# Stepwise Substitution of a Minibinder Against a Putative NAD(P)H Nitroreductase

The target was a putative NAD(P)H nitroreductase from Hyphomicrobiales.

Target sequence: MLDAIELLKIRRSVKPREMSGPGPSPAELDTILTIGARVPDHGKLTPWRFIVFEGDARARAGEVIAQVFARKNPAATAAEIEVEKRRLTDAPLVIGVVSFTKPHPKVPPWEQELSAGASAMNIVTAATALGYGACWLTGWFAFDRDVLDGLGLKADEKLAGLIHIGTPTKPSEDRPRPALGDIVTRF

Starting binder sequence: RRASGESEQEQYFRKYIKLRAVARELKAARKSGGKDKGKPRSLKAELKELAKDFDDLDEEIEALLAQ

Backbone model:
């Protein structure tokens, strides 16, 4: 049985270029998404949802990004456009975590957005616990309204990020973590 | 001389476009070959500074910075 403390101590992002298939099975994907929905959300507010990109949908999403990029950057080369096309295709599975706030007398939008972030991190952790590599990414396209519209987000929805999930092709390298003395204050 | 009221998202996209443009210029300057090493060095320094604002750079940008 996997020790949850040990998992949390060692988990490290895996770059999409360092992933391959297979991605999670349908049952594993259901598990990951169920865990993503199991976060503090102030009762049943659930101010987030998921978009699953798998198979050809990854390339179709990449086309949306690339077409917006090319339209807004007439100087773009074919090679630069190709970089945008491949944003979602290096990993076999990508999960978009969508944040949307709802009017509520007691739960401000800030706390609802934090809930979407908690959901995204649960997805990363669940994928890692199942033995997959995971990486939470954004970029210019994650904030561009024309891209978000083309990916099926409503005008009042935001993308918290794209979680790339796949089989790691090589060991991840750890990075320096902040010293606890730099980030902790005792009151 | 800040002329526009650009949103933060528009500013971020414009920085990314500039990153791509500088990368393109650096690649071209290195392929021209010439004896003038100052132009590629200057463009690399600019690319390095712009790259600080981005977390996920493609392999081409990473290679240009590594040279």
């Amino acid at each position: 049985m996997l020790d949850a403390i040990e998992l949390l101590k060692i988990r490290r992002s895996v770059k999409p270029r360092e992933m391959s298939g297979p991605g999670p099975s349908p049952a594993e994907l259901d598990t990951i998404l169920t865990i993503g929905a199991r976060v503090p959300d102030h009762g049943k507010l659930t101010p987030w949802r998921f978009i699953v990109f798998e198979g050809d949908a990854r390339a179709r999403a990449g086309e949306v990004i690339a077409q917006v990029f090319a339209r807004k950057n007439p100087a773009a080369t074919a090679a630069e456009i190709e970089v945008e096309k491949r944003r979602l295709t290096d990993a076999p599975l990508v999960i978009g975590v969508v944040s949307f706030t709802k009017p509520h007398p007691k739960v401000p939008p800030w706390e609802q957005e934090l809930s979407a972030g908690a959901s995204a991190m649960n997805i990363v952790t669940a994928a890692t616990a199942l033995g997959y590599g995971a990486c939470w990414l954004t970029g210019w396209f994650a904030f561009d309204r024309d891209v978000l519209d083309g990916l099926g987000l409503k005008a009042d929805e935001k993308l918290a990020g794209l979680i790339h999930i796949g089989t790691p092709t090589k060991p991840s390298e750890d990075r320096p973590r902040p010293a606890l003395g730099d980030i902790v204050t005792r009151f | 001389r800040r002329a526009s009221g650009e949103s933060e998202q528009e500013q971020y996209f414009r920085k990314y476009i500039k990153l791509r443009a500088v990368a393109r210029e650096l690649k071209a300057a290195r392929k021209s070959g010439g004896k003038d090493k100052g132009k590629p060095r200057s463009l690399k320094a600019e690319l390095k500074e712009l790259a600080k604002d981005f977390d996920d750079l493609d392999e081409e940008i990473e290679a240009l910075l590594a040279q």

All structures and binding effects reported here were computed from structure-based predictions; none was measured.

## 1. E59K

Following E59K, the binder was predicted to bind the target as tightly as the template, which at this step was the starting design. Binder residue E59, in helix 3, packed against target R17 and formed a salt bridge with it. K59 kept the packing but, being positively charged like R17, lost the salt bridge. Binder E62 also paired with R17, which may explain why the loss cost so little. The template was unchanged.

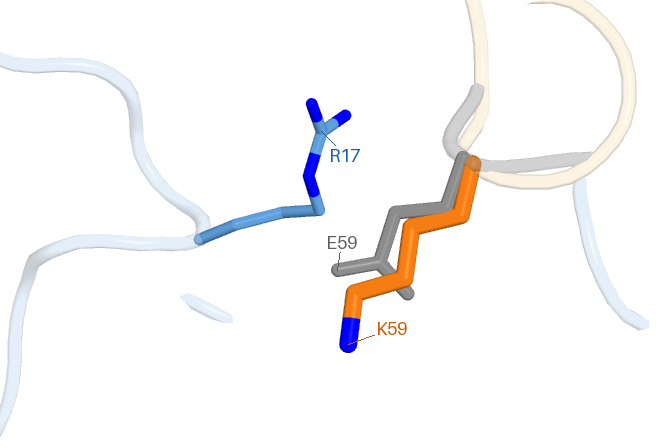
Close-up of E59K beside target R17, with the old side chain in gray, the new one in orange and the target in blue. These views use one predicted model apiece and draw its polar contacts as dashes; the text follows the consensus of the predictions, so the two can differ.

## 2. Y12T + F13W + L57W

With Y12T + F13W + L57W in place, the binder was predicted to underperform the template by a wide margin. In helix 1, Y12 had packed on target G139, W140 and F143, and F13 on F69, K72 and W140. The backbone of loop residue L57 had hydrogen-bonded to R17. The variant gave no reliable docked arrangement, so its new contacts cannot be read. Threonine's loss of an aromatic ring may have contributed, but the three substitutions were not separated. None was kept.

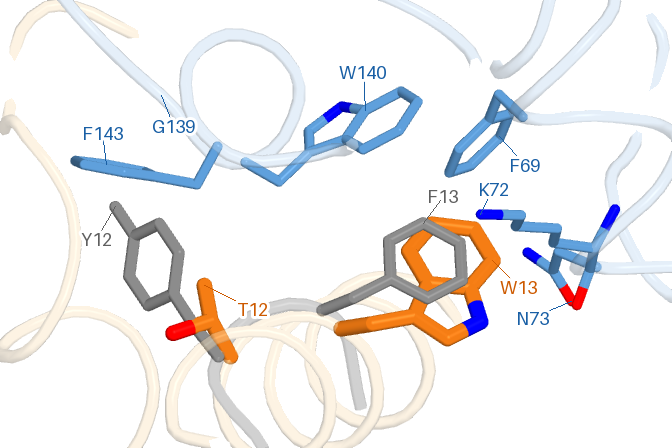
Close-up of Y12T and F13W, with the variant laid onto the earlier design's pose, near target F69, K72, N73, G139, W140 and F143.

## 3. E59D

E59D probably made no difference to binding, according to the prediction. Aspartate carries the same negative charge as glutamate on a shorter side chain, and D59 retained both the packing and the salt bridge with target R17. Preserved charge is the likely reason for the tie. The template still carried E59.

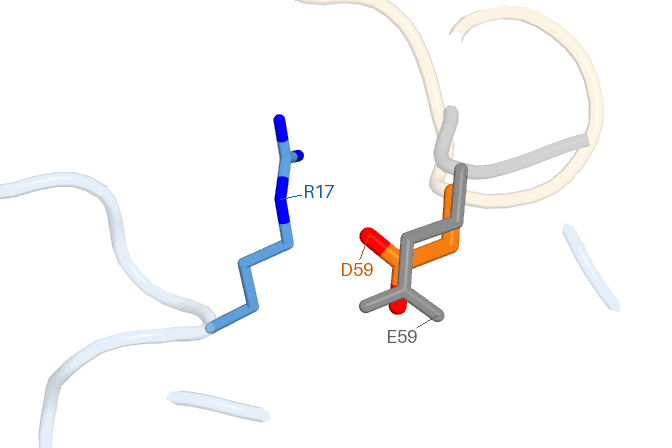
Close-up of E59D beside target R17.

## 4. K31A + L57E + E62D

Of the two, the template and the K31A + L57E + E62D variant, the better predicted binder was the template, by a plain margin. K31 had no steady target contact, and neither did A31. E57 packed on target K15 but lost the backbone hydrogen bond to R17. In helix 3, D62 lost the salt bridge that E62 had made with R17, perhaps because its side chain is shorter. Binder D58 also lost its packing on V83. The combination does not show which change mattered most, and the template stayed as it was.

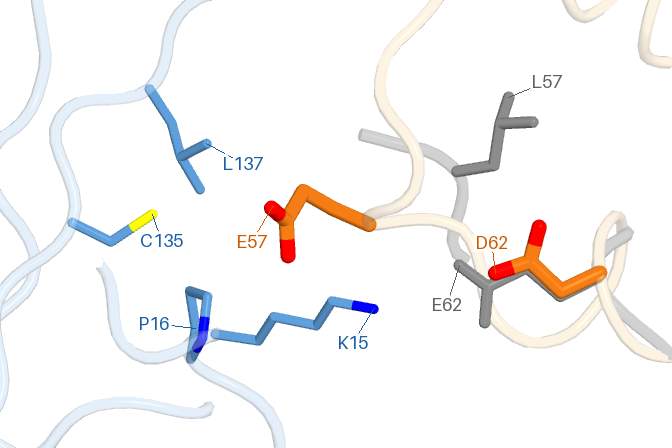
Close-up of L57E and E62D, with the old binder laid onto the new pose, near target K15, P16, C135 and L137.

## 5. R24M

When R24M was put into the binder, predicted affinity for the target fell sharply. R24, in helix 1, had packed on target E80 and formed a salt bridge with it. Methionine is uncharged and cannot replace that salt bridge, a likely reason for the decline. The model no longer placed the binder with confidence, so no new contacts could be assigned. R24 remained in the template.

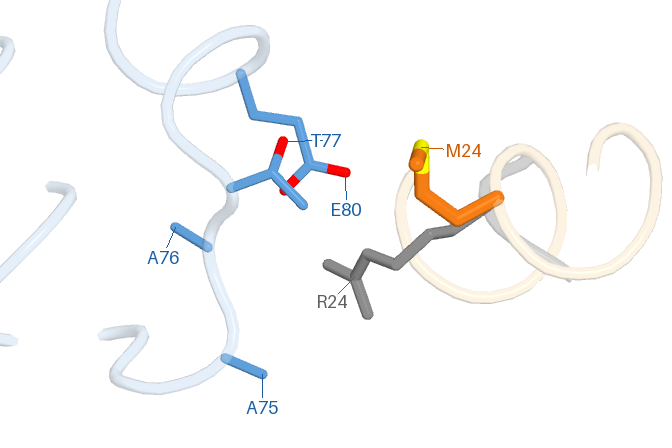
Close-up of R24M, with the variant laid onto the earlier design's pose, near target A75, A76, T77 and E80.

## 6. I17L + L57R + D58I

Swapping in I17L + L57R + D58I left the binder a much weaker predicted binder of the target. I17, in helix 1, had packed on target N73; L57 had supplied its backbone hydrogen bond to R17; and loop residue D58 had packed on V83. None of these contacts could be confirmed in the variant, whose docked position was uncertain. The contacts do not explain which substitution was responsible, and all three were dropped.

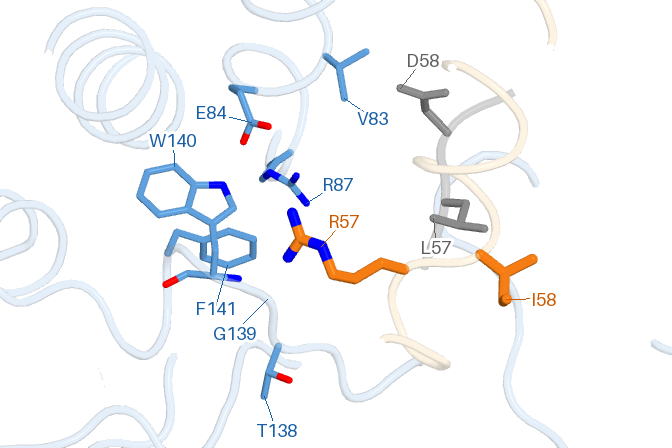
Close-up of L57R and D58I near target V83, E84, R87, T138, G139, W140 and F141.

## 7. I17A

Following I17A, the binder was predicted to bind the target far less tightly. This was a single substitution, so the effect belongs to position 17. Isoleucine had packed on target N73, and alanine's much smaller side chain probably left that space poorly filled. The complex was not modelled reliably enough to show what replaced the contact. I17 was retained.

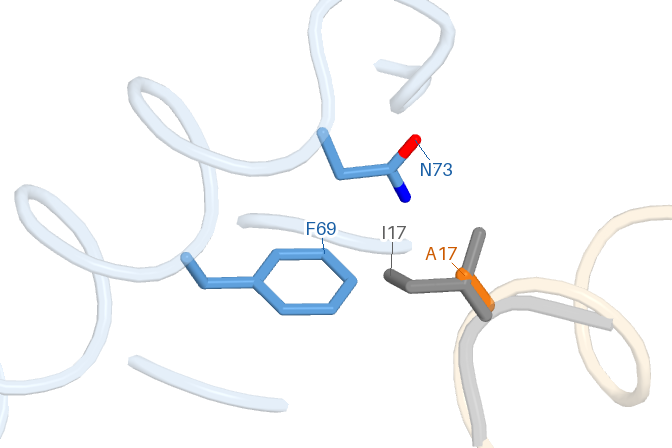
Close-up of I17A, with the variant laid onto the earlier design's pose, near target F69 and N73.

## 8. Y16F + I17L + E62D

With Y16F + I17L + E62D in place, the binder was predicted to underperform the template heavily. Y16, in helix 1, had packed on target F69, E84 and W140 and hydrogen-bonded to E84 and R87. Phenylalanine keeps the ring but lacks the hydroxyl, so it could not preserve those hydrogen bonds. I17 had packed on N73, and E62 had paired with R17. With no dependable pose for the variant, the three effects could not be told apart. The template did not change.

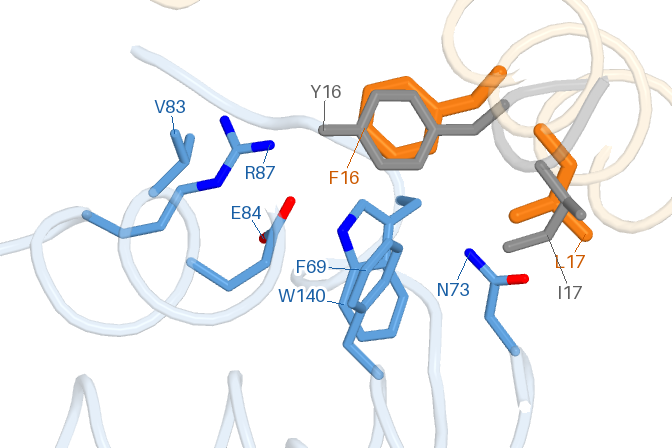
Close-up of Y16F and I17L near target F69, N73, V83, E84, R87 and W140.

## 9. Q9P + A29T + A51V

Q9P + A29T + A51V probably improved binding, by a plain margin in the prediction. At position 9 in helix 1, both glutamine and proline packed on target F143. Positions 29, in helix 1, and 51, in helix 2, had no steady target contact before or after. The listed contacts therefore do not explain the gain, nor do they show which substitution produced it. All three were carried forward, giving a new template with P9, T29 and V51.

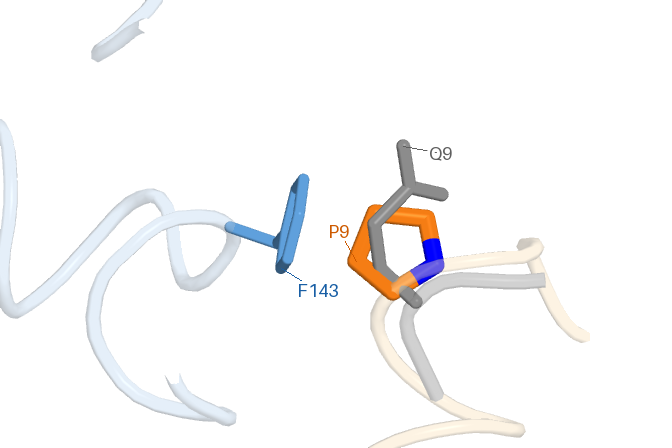
Close-up of Q9P beside target F143.

## 10. R24H + L57K + D58N

Of the two, the template and the R24H + L57K + D58N variant, the better predicted binder was the template, by a large margin. R24 had both packed on and paired with target E80. Histidine is shorter and usually uncharged near neutral pH, so it may have been a poor substitute. L57's backbone hydrogen bond to R17 and D58's packing on V83 were also no longer assured, because the modelled pose was unreliable. The substitutions were not isolated, and none was adopted.

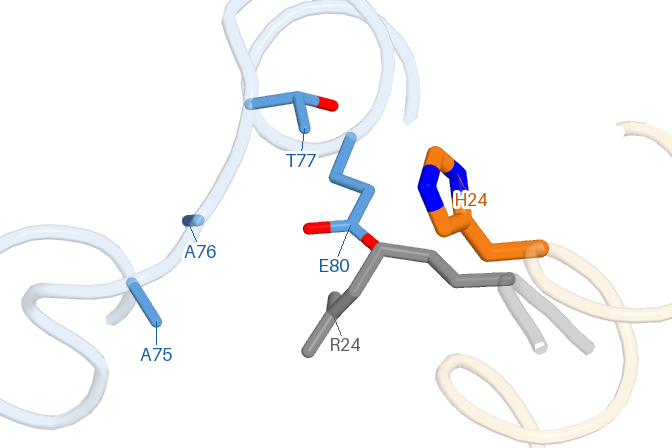
Close-up of R24H near target A75, A76, T77 and E80.

## 11. R24K

When R24K was put into the binder, predicted affinity for the target fell by a plain margin. Lysine kept the positive charge and the salt bridge with target E80, but not arginine's packing against that residue. Charge alone therefore appeared insufficient here; arginine's larger head group may have suited the site better. R24 stayed in the template.

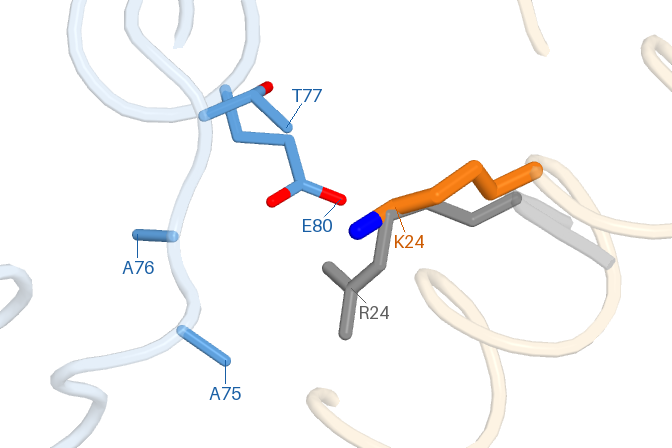
Close-up of R24K near target A75, A76, T77 and E80.

## 12. Y16M + R24F + D58V

Swapping in Y16M + R24F + D58V left the binder a far weaker predicted binder of the target. Methionine lacks the hydroxyl with which Y16 had hydrogen-bonded to target E84 and R87, and phenylalanine lacks the charge with which R24 had paired with E80. D58 had packed on V83. The loss of polar partners is a plausible cause, but the pose was uncertain and the substitutions came together. The template was left intact.

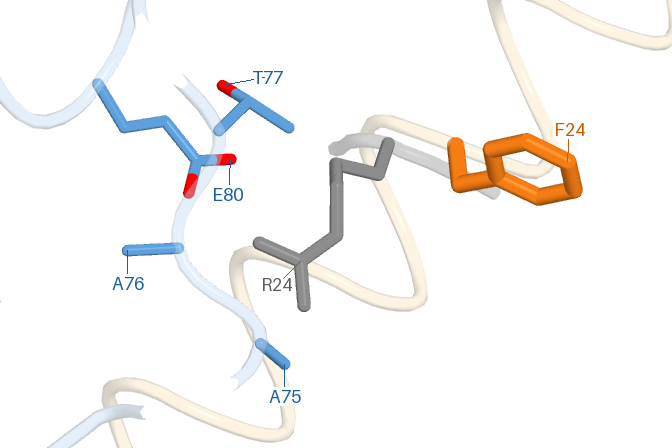
Close-up of R24F, with the variant laid onto the earlier design's pose, near target A75, A76, T77 and E80.

## 13. F13Y

Following F13Y, the binder was predicted to bind the target far less tightly. F13 had packed on target F69, K72 and W140. Y13 kept only the W140 packing and gained a hydrogen bond to N73. The added hydroxyl probably suited this largely aromatic site poorly, and the new hydrogen bond did not compensate. F13 was retained.

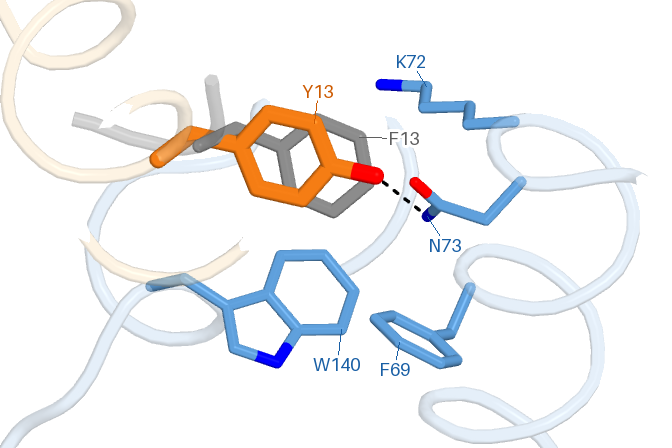
Close-up of F13Y near target F69, K72, N73 and W140.

## 14. Y12P + L57E + E62D

With Y12P + L57E + E62D in place, the binder was predicted to underperform the template by a wide margin. P12 still packed on target W140 and F143 but lost G139. E57 kept the backbone hydrogen bond to R17 and added packing on K15 and R17, whereas D62 lost E62's salt bridges with K15 and R17. Packing by P9 on F143 and by D58 on V83 also disappeared. Proline often disturbs a helix, which may have contributed, though the combination leaves this unproven. None was kept.

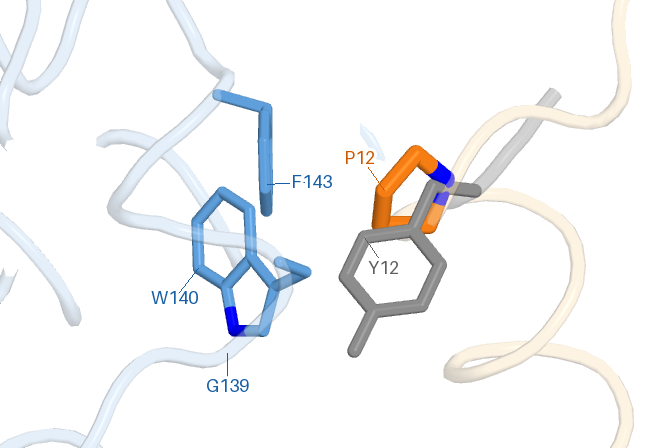
Close-up of Y12P near target G139, W140 and F143.

## 15. D55E

D55E probably improved binding, by a plain margin in the prediction. In the loop before helix 3, D55 had made only marginal contact with target L137. E55 packed on L137, and its side chain hydrogen-bonded to the backbone of T138. Glutamate's extra length probably allowed this closer engagement. The gain came despite the loss of E62's salt bridge with K15. E55 was carried forward in the new template.

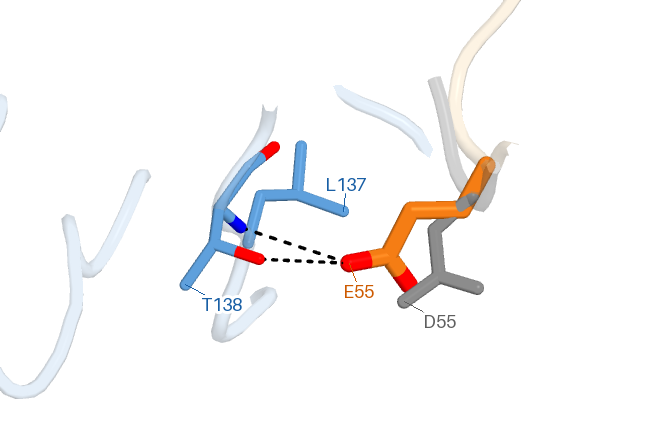
Close-up of D55E near target L137 and T138.

## 16. I17V + G33P + D56N

Of the two, the template and the I17V + G33P + D56N variant, the better predicted binder was the variant, by a plain margin. V17 preserved the packing on target N73. Position 33, in a loop, had no steady target contact with either residue. N56 kept D56's packing on L137 and added P16; removing a charge beside these nonpolar residues may have helped. The individual contributions remain unknown. All three substitutions were carried forward.

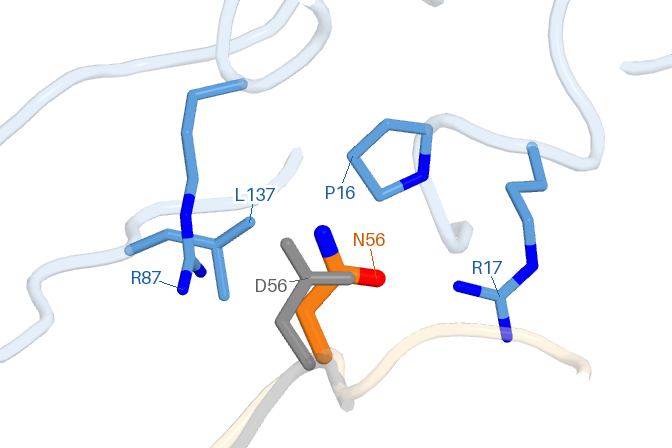
Close-up of D56N near target P16, R17, R87 and L137.

## 17. E8F + Y12M + A23L

When E8F + Y12M + A23L were put into the binder, predicted affinity for the target fell sharply. F8 gained packing on target F143, but M12 kept only W140 of Y12's three contacts. Position 23 had no steady target contact before or after. E62 gained a salt bridge with K15, while R20 lost E80, E55 lost L137 and N56 lost P16. Methionine's lack of an aromatic ring may have weakened the site, but the substitutions were not separated. None was adopted.

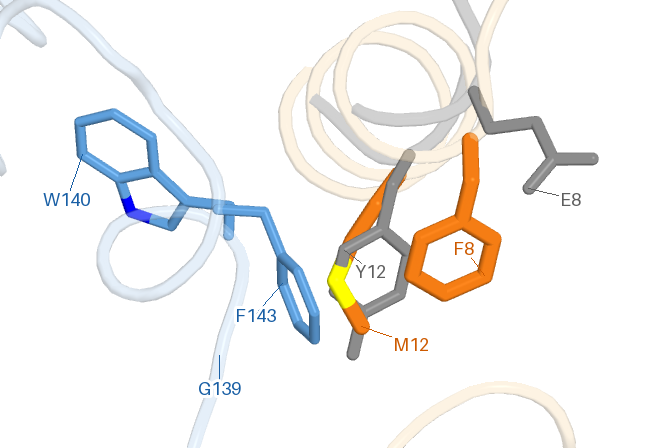
Close-up of E8F and Y12M near target G139, W140 and F143.

## Overall best design

The best design was the template from step 16, carrying Q9P, D55E, I17V, A29T, G33P, A51V and D56N. It was predicted to be a far better binder than the starting design, with a confidently modelled interface.

Final binder sequence: RRASGESEPEQYFRKYVKLRAVARELKATRKSPGKDKGKPRSLKAELKELVKDFENLDEEIEALLAQ

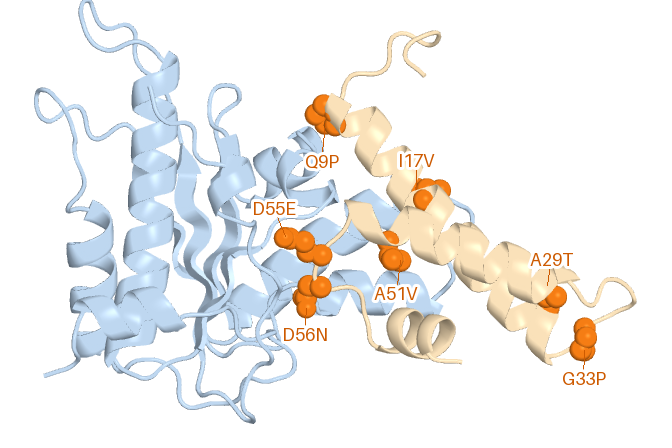
The whole final complex, with the target in pale blue, the binder in pale orange and the side chains that differ from the start as orange spheres.

## What this target wants from a binder

The predictions favor a helix 1 that presents aromatic side chains to target F69, W140 and F143. F13 has the clearest support, since adding only a hydroxyl was costly. Y12 and Y16 also appear important, although their replacements were tested only in combinations.

Position 17 favors a branched, medium-sized nonpolar side chain: alanine alone failed badly in the prediction, while valine was accepted within an improved combination. Leucine appeared only in poor combinations, so its own effect is unclear. Position 24 favors arginine opposite E80; lysine was worse, and uncharged methionine much worse.

In the loop, glutamate at 55 is favored for reaching L137 and T138, and asparagine at 56 is compatible with P16 and L137. Changes at 57 and 58 came only in losing combinations, so keeping L57 and D58 is the cautious choice. In helix 3, position 59 tolerated either charge. E62 is best kept for its pairing with R17, though its shortening to aspartate was never tested alone.

The predictions advise against trimming the helix 1 contacts or giving up the charge at position 24. They also caution that a new contact, such as those of Y13 or F8, need not repay the loss of established ones.